# Reading an antibody interface on an HPr domain

A glutamate on a β-strand, its charge set beside hydrophobic side chains, marks the site studied here on the HPr domain-containing protein from Fictibacillus. The binder is an antibody Fv. All structures and outcomes here come from computed models of the complex, not from measurement.

Target: MKNISSRSYSANGKITAAKAMSILKTAHKYKNKVFISREGMTLPAQQLASLVSFFLTLKEGESFLVIAEGRDADAFLDHLHHQFQ

Starting binder: VH: QVQLQESGPGLVKPSETLSLTCTVSGGSISSSNYNWGWIRQPPGKGLEWIGSISYSGSTYYNPSLKSRVTISVDTSKNQFSLKMNSMTAADTAVYYCARIQVHPSLYSDRPHLSPIQYWGQGTLVTVSS VL: QSALTQPPSVSGAPGQRVAISCTGSSANIGKGSHVHWYQQLPRTAPKLLIYGNTIRPSGVPDRFSGSQSGTSASLVITGLQPEDEADYFCQSYDDSLDAIVFGTGTKVTVL

Here is the predicted structure of the unmutated complex.
């Protein structure tokens, strides 16, 4: 059974397509299934277009949840935390 | 792989204190990503959350049990514990320890609960005179 | 107090579809709290079956699916198998109780 972990992040500052691509590549490197959730609605973060669309619709300071399922879920979320400070 | 194992007496006399310990292996209890908690199930009945504790000692208790429950953590032993005072026959149940994460305001304007993925095998505690 | 209500039992023949409701309130599911589902086989600890309303953990068969709408959630088992005979519990967080809450539990019987 693969580890399931989550962490909250805030949309402080601008999220670019390049940052969305970096998140996607990082998720693949850690071999995690990644989901993004806002206001109880959850979608898989598997395609760049979906990830970019999600971030473009976030309001400044809005919180969102990243859920990771995989062997290295905690390490992925810790790494991602530094990207969204 | 994270594993949890309950230990403690299976029999408690009425009015006495239950004391259980959960040993965590295959992972660190000191992670800020998780809380650690206790859940019970009376025979043939449903599940009741008792409470949770963070690695730093912050506690969260079921309001219906709060007056008689104390949960503690010992990070040096990778363990956490449950004490429940004034036991009665109604407290007879299987007691599970679990890895739990509940911080209603941490993730959004709305409450979130991470799934409870890792459970101990459970230990039956019988309250009998 | 139970904030989440489930039917006490449901049954079906092998290959059939069964659905288990989890009825909550505006203080829990209706406030956007995720619903998780657990399968409990006899004399074993609960096992995570569905998380985040709809997500199957790796290794859970795709005949299990979850959904959420309004103040309620549902677990559906299609292609019912004999090994699916178990107790099933939903779980959420209740804002007014400030507590983790579990559903009342549903026994699934395979006929």
């Amino acid at each position: 059974m693969k580890n399931i972990s989550s962490r909250s992040y805030s949309a402080n500052g601008k999220i670019t397509a390049a940052k969305a691509m970096s998140i996607l590549k990082t998720a693949h490197k850690y071999k995690n299934k990644v989901f993004i959730s806002r206001e109880g609605m959850t979608l898989p973060a598997q395609q760049l277009a979906s990830l970019v669309s999600f971030f473009l619709t976030l309001k400044e300071g809005e919180s969102f949840l990243v859920i990771a399922e995989g062997r290295d879920a905690d390490a992925f979320l810790d790494h991602l935390h530094h990207q969204f400070q | 792989q994270v594993q949890l194992q309950e230990s403690g007496p299976g029999l408690v006399k009425p009015s006495e204190t239950l004391s259980l310990t959960c040993t965590v292996s295959g992972g660190s209890i000191s992670s800020s990503n998780y809380n650690w908690g206790w859940i019970r199930q009376p025979p043939g009945k449903g599940l009741e959350w008792i409470g949770s504790i963070s690695y730093s000692g912050s506690t969260y208790y079921n309001p219906s049990l709060k007056s008689r429950v104390t949960i503690s953590v010992d990070t040096s032993k990778n363990q956490f514990s449950l004490k429940m005072n004034s036991m009665t026959a109604a407290d007879t149940a299987v007691y599970y320890c679990a890895r739990i994460q509940v911080h209603p305001s941490l993730y959004s304007d709305r409450p979130h609960l991470s799934p409870i993925q890792y459970w101990g095998q459970g230990t039956l505690v019988t309250v009998s005179s | 107090q139970s904030a989440l209500t489930q039917p006490p039992s449901v049954s079906g023949a092998p290959g059939q579809r069964v659905a288990i409701s989890c009825t909550g309130s505006s203080a829990n599911i209706g406030k956007g709290s995720h619903v998780h589902w657990y399968q409990q086989l006899p004399r074993t600890a609960p096992k995570l079956l569905i998380y985040g309303n709809t997500i199957r953990p790796s290794g859970v068969p795709d005949r299990f699916s979850g959904s959420q709408s309004g103040t309620s959630a549902s677990l559906v088992i299609t292609g019912l198998q004999p090994e699916d005979e178990a107790d099933y519990f939903c779980q959420s967080y209740d804002d007014s109780l400030d507590a983790i809450v579990f559903g009342t539990g549903t026994k699934v019987t395979v006929l």

Binder residues are marked HC (heavy chain) or LC (light chain), and unmarked residues are the target's. Numbering runs sequentially along each chain. Each trial is compared with the parent sequence, the best design so far.

## Trial 1

Problem: HC Pro115 in CDR-H3 and LC Pro57 in CDR-L2 both rest against Ile4. What follows from HC P115F with LC P57N?

Solution: The variant is a far poorer predicted binder, with no reliable docking arrangement. Phenylalanine may crowd the site, or losing the prolines may loosen the loops, but neither mutation can be singled out.

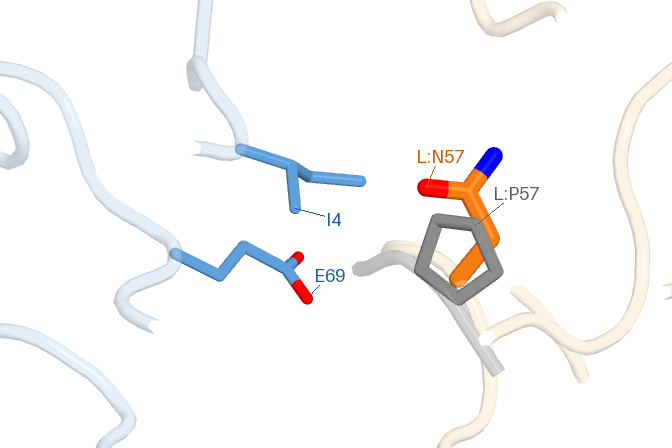
LC P57N near Ile4 and Glu69, with the old side chain gray, the new one orange and target residues blue. Only one of the repeated predictions is pictured each time, with dashes for its possible hydrogen bonds; some don't hold up in repeat predictions, and the text doesn't count them.

## Trial 2

Problem: LC Ile55 in CDR-L2 leans on Phe35 and Thr42. How does LC I55T fare?

Solution: By the model, binding becomes much less likely, and the complex cannot be placed with confidence. Threonine is smaller and more polar, so it probably covers this patch poorly.

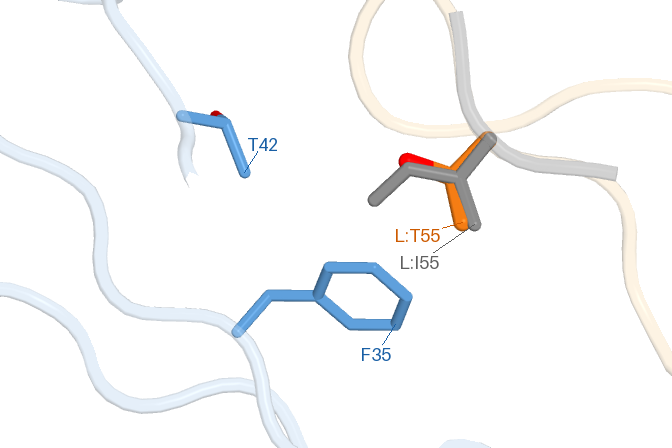
LC I55T, overlaid on the parent's pose, beside Phe35 and Thr42.

## Trial 3

Problem: HC Arg110 has no lasting contact, HC Tyr118 touches Met1, and LC Ser58 hydrogen-bonds to Glu69 through side chain and backbone. What do HC R110K, HC Y118R and LC S58M do together?

Solution: They give a poorer predicted binder. HC Lys110 stays free and HC Arg118 still touches Met1. LC Met58 reaches Lys2 and Lys33 but holds Glu69 only through its backbone. The pose shifts, separating HC Asn33 from Arg7 and HC Tyr34 from Asp74. These polar losses may outweigh the new packing.

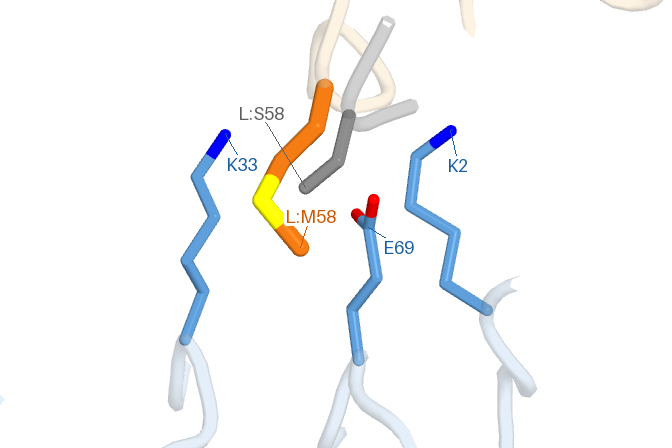
LC S58M with Lys2, Lys33 and Glu69.

## Trial 4

Problem: HC Ser114 hydrogen-bonds to Ser6. What happens with HC S114G?

Solution: Predicted binding is about unchanged. The glycine loses that bond and the pose shifts, with HC His103 now bonding to Ser6 and packing on Leu65. Such gains may offset the losses, which include HC Tyr34's bond to Ser5. The parent sequence stays.

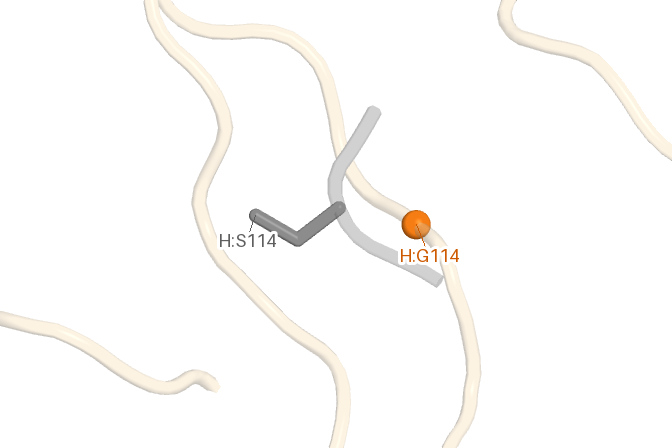
HC S114G, with the old binder overlaid on the new pose and no target residue close enough to draw.

## Trial 5

Problem: Framework residue LC Tyr51 lies against Ile4 and Ile67 and hydrogen-bonds to Glu69. What is the effect of LC Y51E?

Solution: The variant is far less likely to bind, by the model, which finds no dependable pose. Glutamate probably removes the aromatic cover from the isoleucines while bringing a like charge near Glu69.

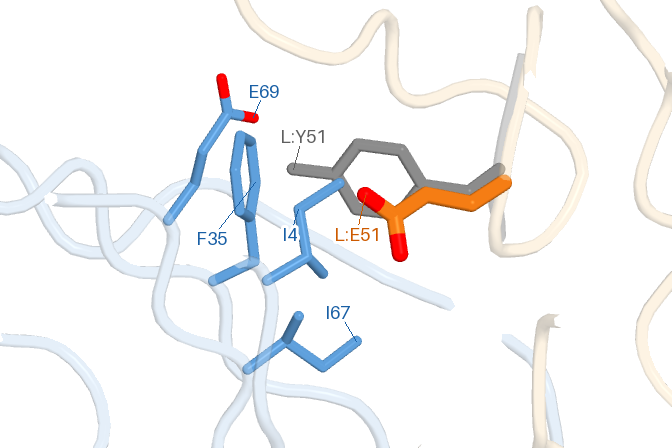
LC Y51E, overlaid on the parent's pose, among Ile4, Phe35, Ile67 and Glu69.

## Trial 6

Problem: In CDR-H3, HC Gln101 only grazes Ser6, and HC Arg110 has no regular partner. How do HC Q101V and HC R110Q perform?

Solution: This better predicted binder becomes the parent sequence. HC Val101 packs on Ile4 and Ser5, while HC Gln110 bonds to the Ser63 backbone and touches Phe64. A compact nonpolar side chain plausibly suits Ile4, though this trial cannot divide the credit.

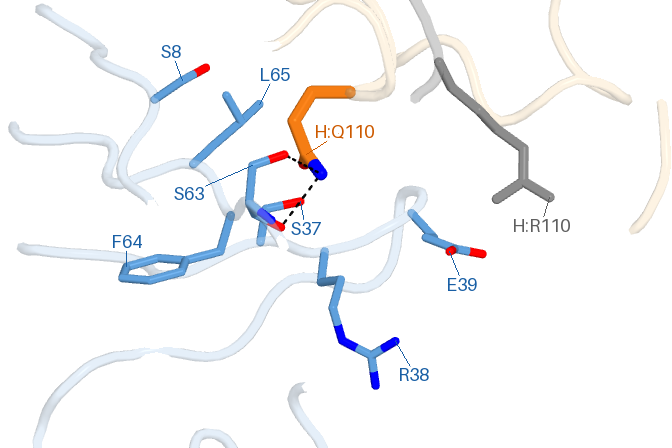
HC R110Q near Ser63, Phe64 and Leu65.

## Trial 7

Problem: HC Gln110 now contacts Ser63 and Phe64. What does reverting it with HC Q110R do?

Solution: The variant is about as likely to bind, by the model, so the parent sequence stands. The arginine bonds to Ser63 through its own backbone. Since this variant differs from the start only by HC Q101V, the valine probably supplies the previous gain.

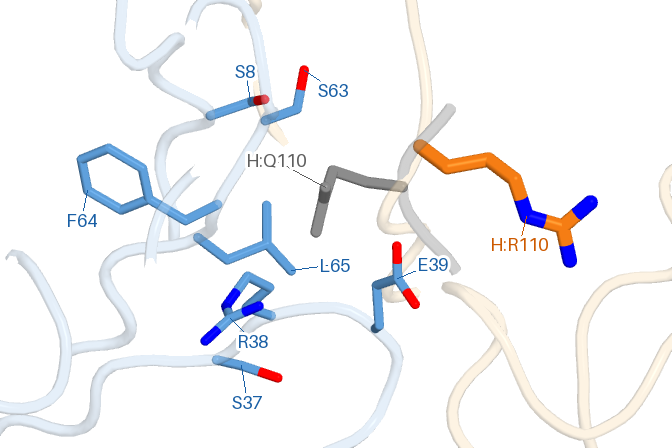
HC Q110R near Ser63, Phe64 and Leu65.

## Trial 8

Problem: HC Leu106 in CDR-H3 makes no persistent target contact. What comes of HC L106E?

Solution: Binding is more likely, by the model, and the mutation joins the parent sequence. The glutamate has no steady partner either. LC Tyr51 gains packing on Ile67, but the contacts do not explain how the mutation helps.

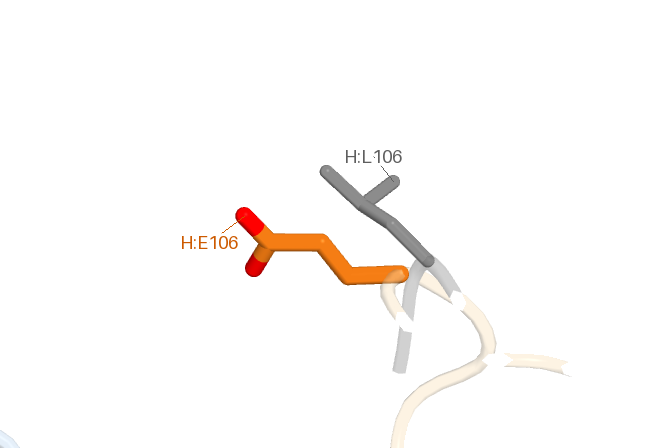
HC L106E, with no target residue close enough to draw.

## Trial 9

Problem: LC Ile55 still touches Phe35 and Thr42. How does LC I55T fare in the current parent sequence?

Solution: It again makes a poorer predicted binder, though by a smaller margin. The threonine keeps Phe35 but loses Thr42, suggesting that isoleucine's extra nonpolar bulk is needed to span both.

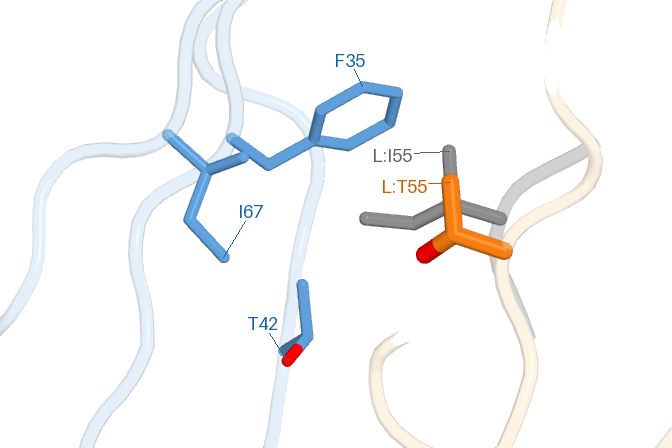
LC I55T with Phe35, Thr42 and Ile67.

## Trial 10

Problem: HC His103 packs on Ser6, Arg7 and Leu65 and bonds to Ser8. HC Pro111 touches Glu39, and LC Pro57 now just brushes Glu69. What results from HC H103S, HC P111I and LC P57R?

Solution: The result is a better predicted binder, and all three carry forward. HC Ser103 hydrogen-bonds to Ser6, HC Ile111 packs on Ser63, Phe64 and Leu65, and LC Arg57 still only brushes Glu69. HC Pro104 gains a backbone-to-backbone bond with Ser8. The small serine may let the loop approach this strand while isoleucine covers nonpolar surface, but their shares are unknown.

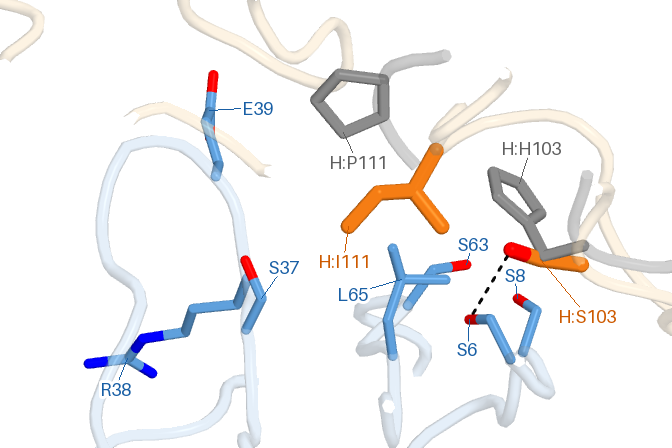
HC H103S and HC P111I near Ser6, Ser8, Glu39, Ser63 and Leu65.

## Trial 11

Problem: HC Ser31 in CDR-H1, HC Tyr60 in CDR-H2 and HC Gln110 currently lack steady contacts. What do HC S31N, HC Y60N and HC Q110R bring?

Solution: Predicted binding holds level, and none is adopted. HC Asn31 skims Asp74, HC Arg110 skims Ser63, and HC Asn60 stays free. These positions seem peripheral.

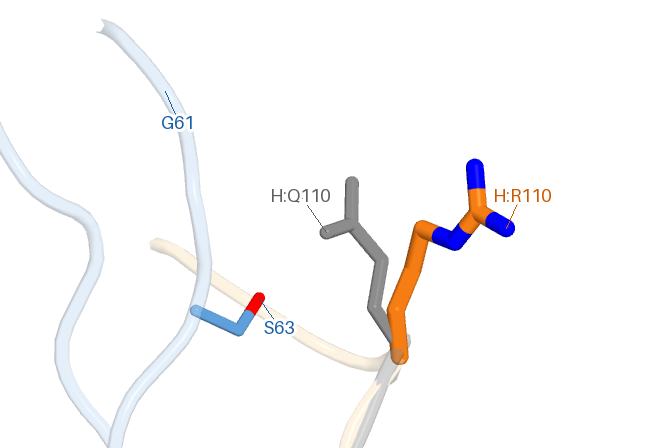
HC Q110R beside Gly61 and Ser63.

## Trial 12

Problem: HC His112 has no consistent contact now, and LC Gly32 in CDR-L1 grazes Glu39. What is the outcome of HC H112V with LC G32S?

Solution: The variant is a comparable predicted binder and is not kept. HC Val112 packs on Leu65, while LC Ser32 has no steady partner. HC Ile111 and HC Leu113 already cover Leu65, so more packing may add little.

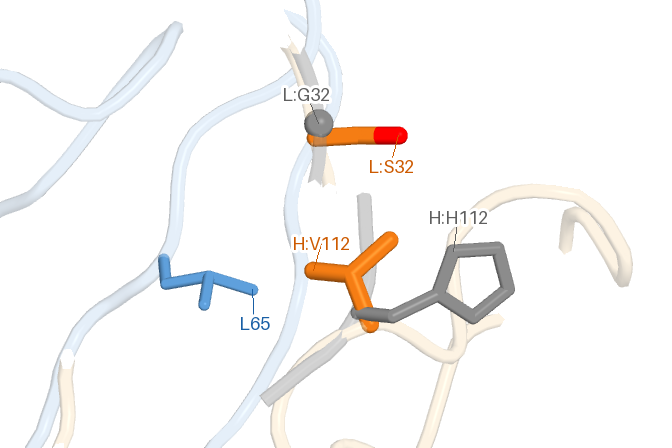
HC H112V and LC G32S, with Leu65 drawn.

## Trial 13

Problem: HC Ser103 bonds to Ser6, while HC Pro104 packs on Arg7 and pairs its backbone with Ser8. What follows from HC S103Y and HC P104L?

Solution: The model makes this variant much less likely to bind. HC Tyr103 spreads over Ser6, Arg7, Ser8 and Leu65 but loses the Ser6 bond, while HC Leu104 keeps the proline's contacts. The ring's bulk, the lost bond or a floppier loop could each be responsible.

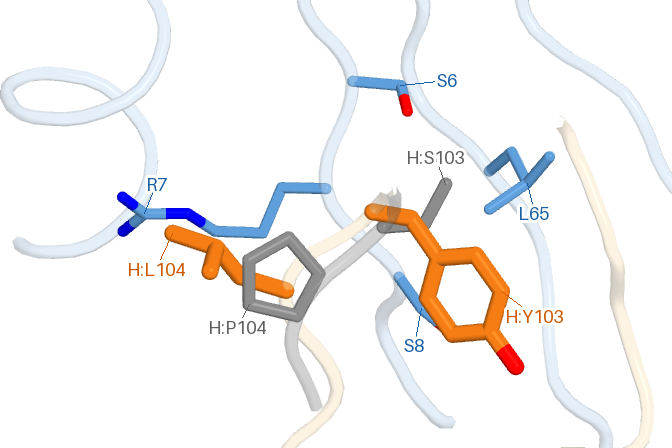
HC S103Y and HC P104L against Ser6, Arg7, Ser8 and Leu65.

## Trial 14

Problem: HC Asp109 has no lasting partner, and LC Gly32 lightly touches Glu39. How do HC D109G and LC G32S compare?

Solution: The variant is roughly as likely to bind, by the model, leaving the parent sequence in place. HC Gly109 makes a backbone bond to Ser63, and LC Ser32 again has no partner. The added bond may be too exposed to matter.

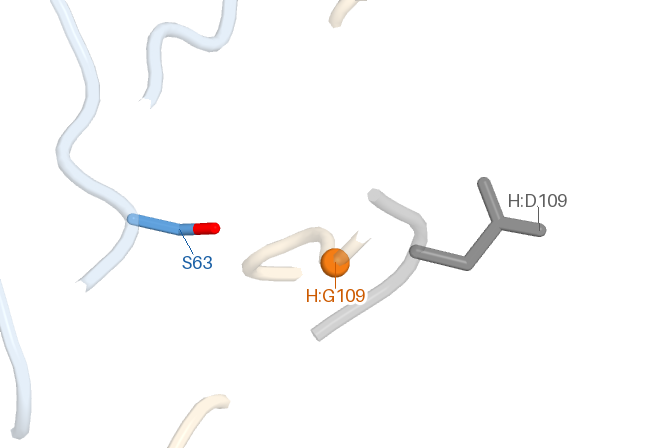
HC D109G beside Ser63.

## Trial 15

Problem: HC Ser103 holds Ser6, and HC Gln110 lacks a steady contact. What do HC S103H and HC Q110L do?

Solution: Together they make a poorer predicted binder. HC Leu110 stays free. HC His103 touches Ser6, Arg7, Ser8 and Leu65, but the Ser6 bond disappears, as does HC Pro104's backbone bond with Ser8. With Trial 13, this suggests that rings fit less well than serine here, although neither trial isolates the position.

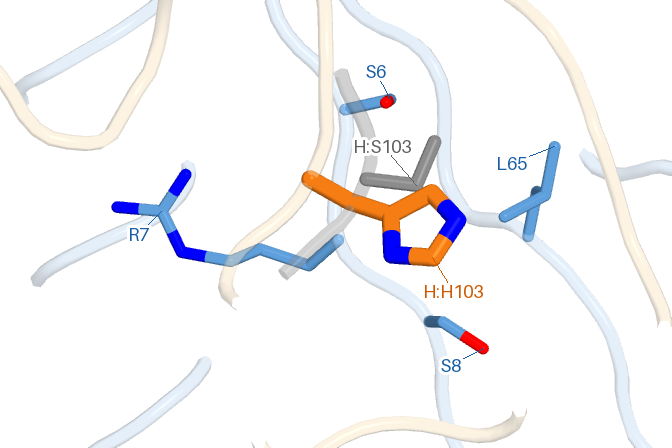
HC S103H against Ser6, Arg7, Ser8 and Leu65.

## What this target wants

The best design comes from Trial 10 and is a far better predicted binder than the start, with a confidently modelled interface. It carries HC Q101V, H103S, L106E, R110Q and P111I, plus LC P57R.

Final binder: VH: QVQLQESGPGLVKPSETLSLTCTVSGGSISSSNYNWGWIRQPPGKGLEWIGSISYSGSTYYNPSLKSRVTISVDTSKNQFSLKMNSMTAADTAVYYCARIVVSPSEYSDQIHLSPIQYWGQGTLVTVSS VL: QSALTQPPSVSGAPGQRVAISCTGSSANIGKGSHVHWYQQLPRTAPKLLIYGNTIRRSGVPDRFSGSQSGTSASLVITGLQPEDEADYFCQSYDDSLDAIVFGTGTKVTVL

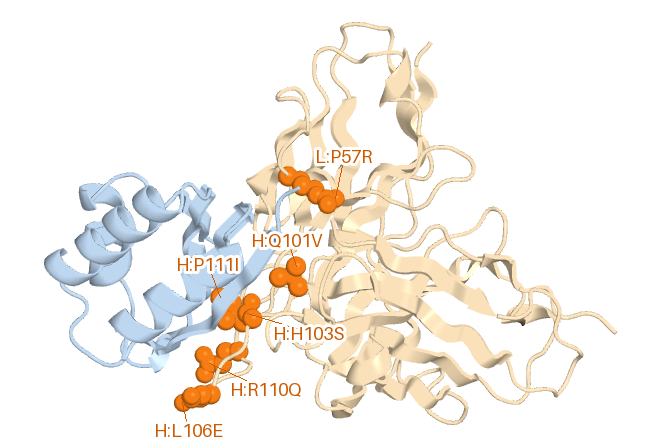
The final complex, with the target pale blue, the binder pale orange and side chains differing from the start as orange spheres.

The predictions favor nonpolar cover across the target's strands: HC Val101 on Ile4, HC Ile111 and HC Leu113 on Leu65, and LC Ile55 across Phe35, Thr42 and Ile67. Glu69 appears to suit neutral hydrogen-bond donors, namely LC Ser58 and LC Tyr51, whose ring also covers Ile4.

Near Ser6 and Ser8, the models favor the small, polar HC Ser103 beside HC Pro104. HC Asn33 and HC Tyr34 retain their bonds to Asp74, though neither is tested directly. HC Glu106 helps for unclear reasons, while HC position 110 accepts glutamine or arginine.

The predictions argue against an acid at LC position 51, a smaller polar residue at LC position 55 and, more tentatively, a bulky ring at HC position 103. Extra contacts around Ser63 or the already covered Leu65 bring no clear predicted gain.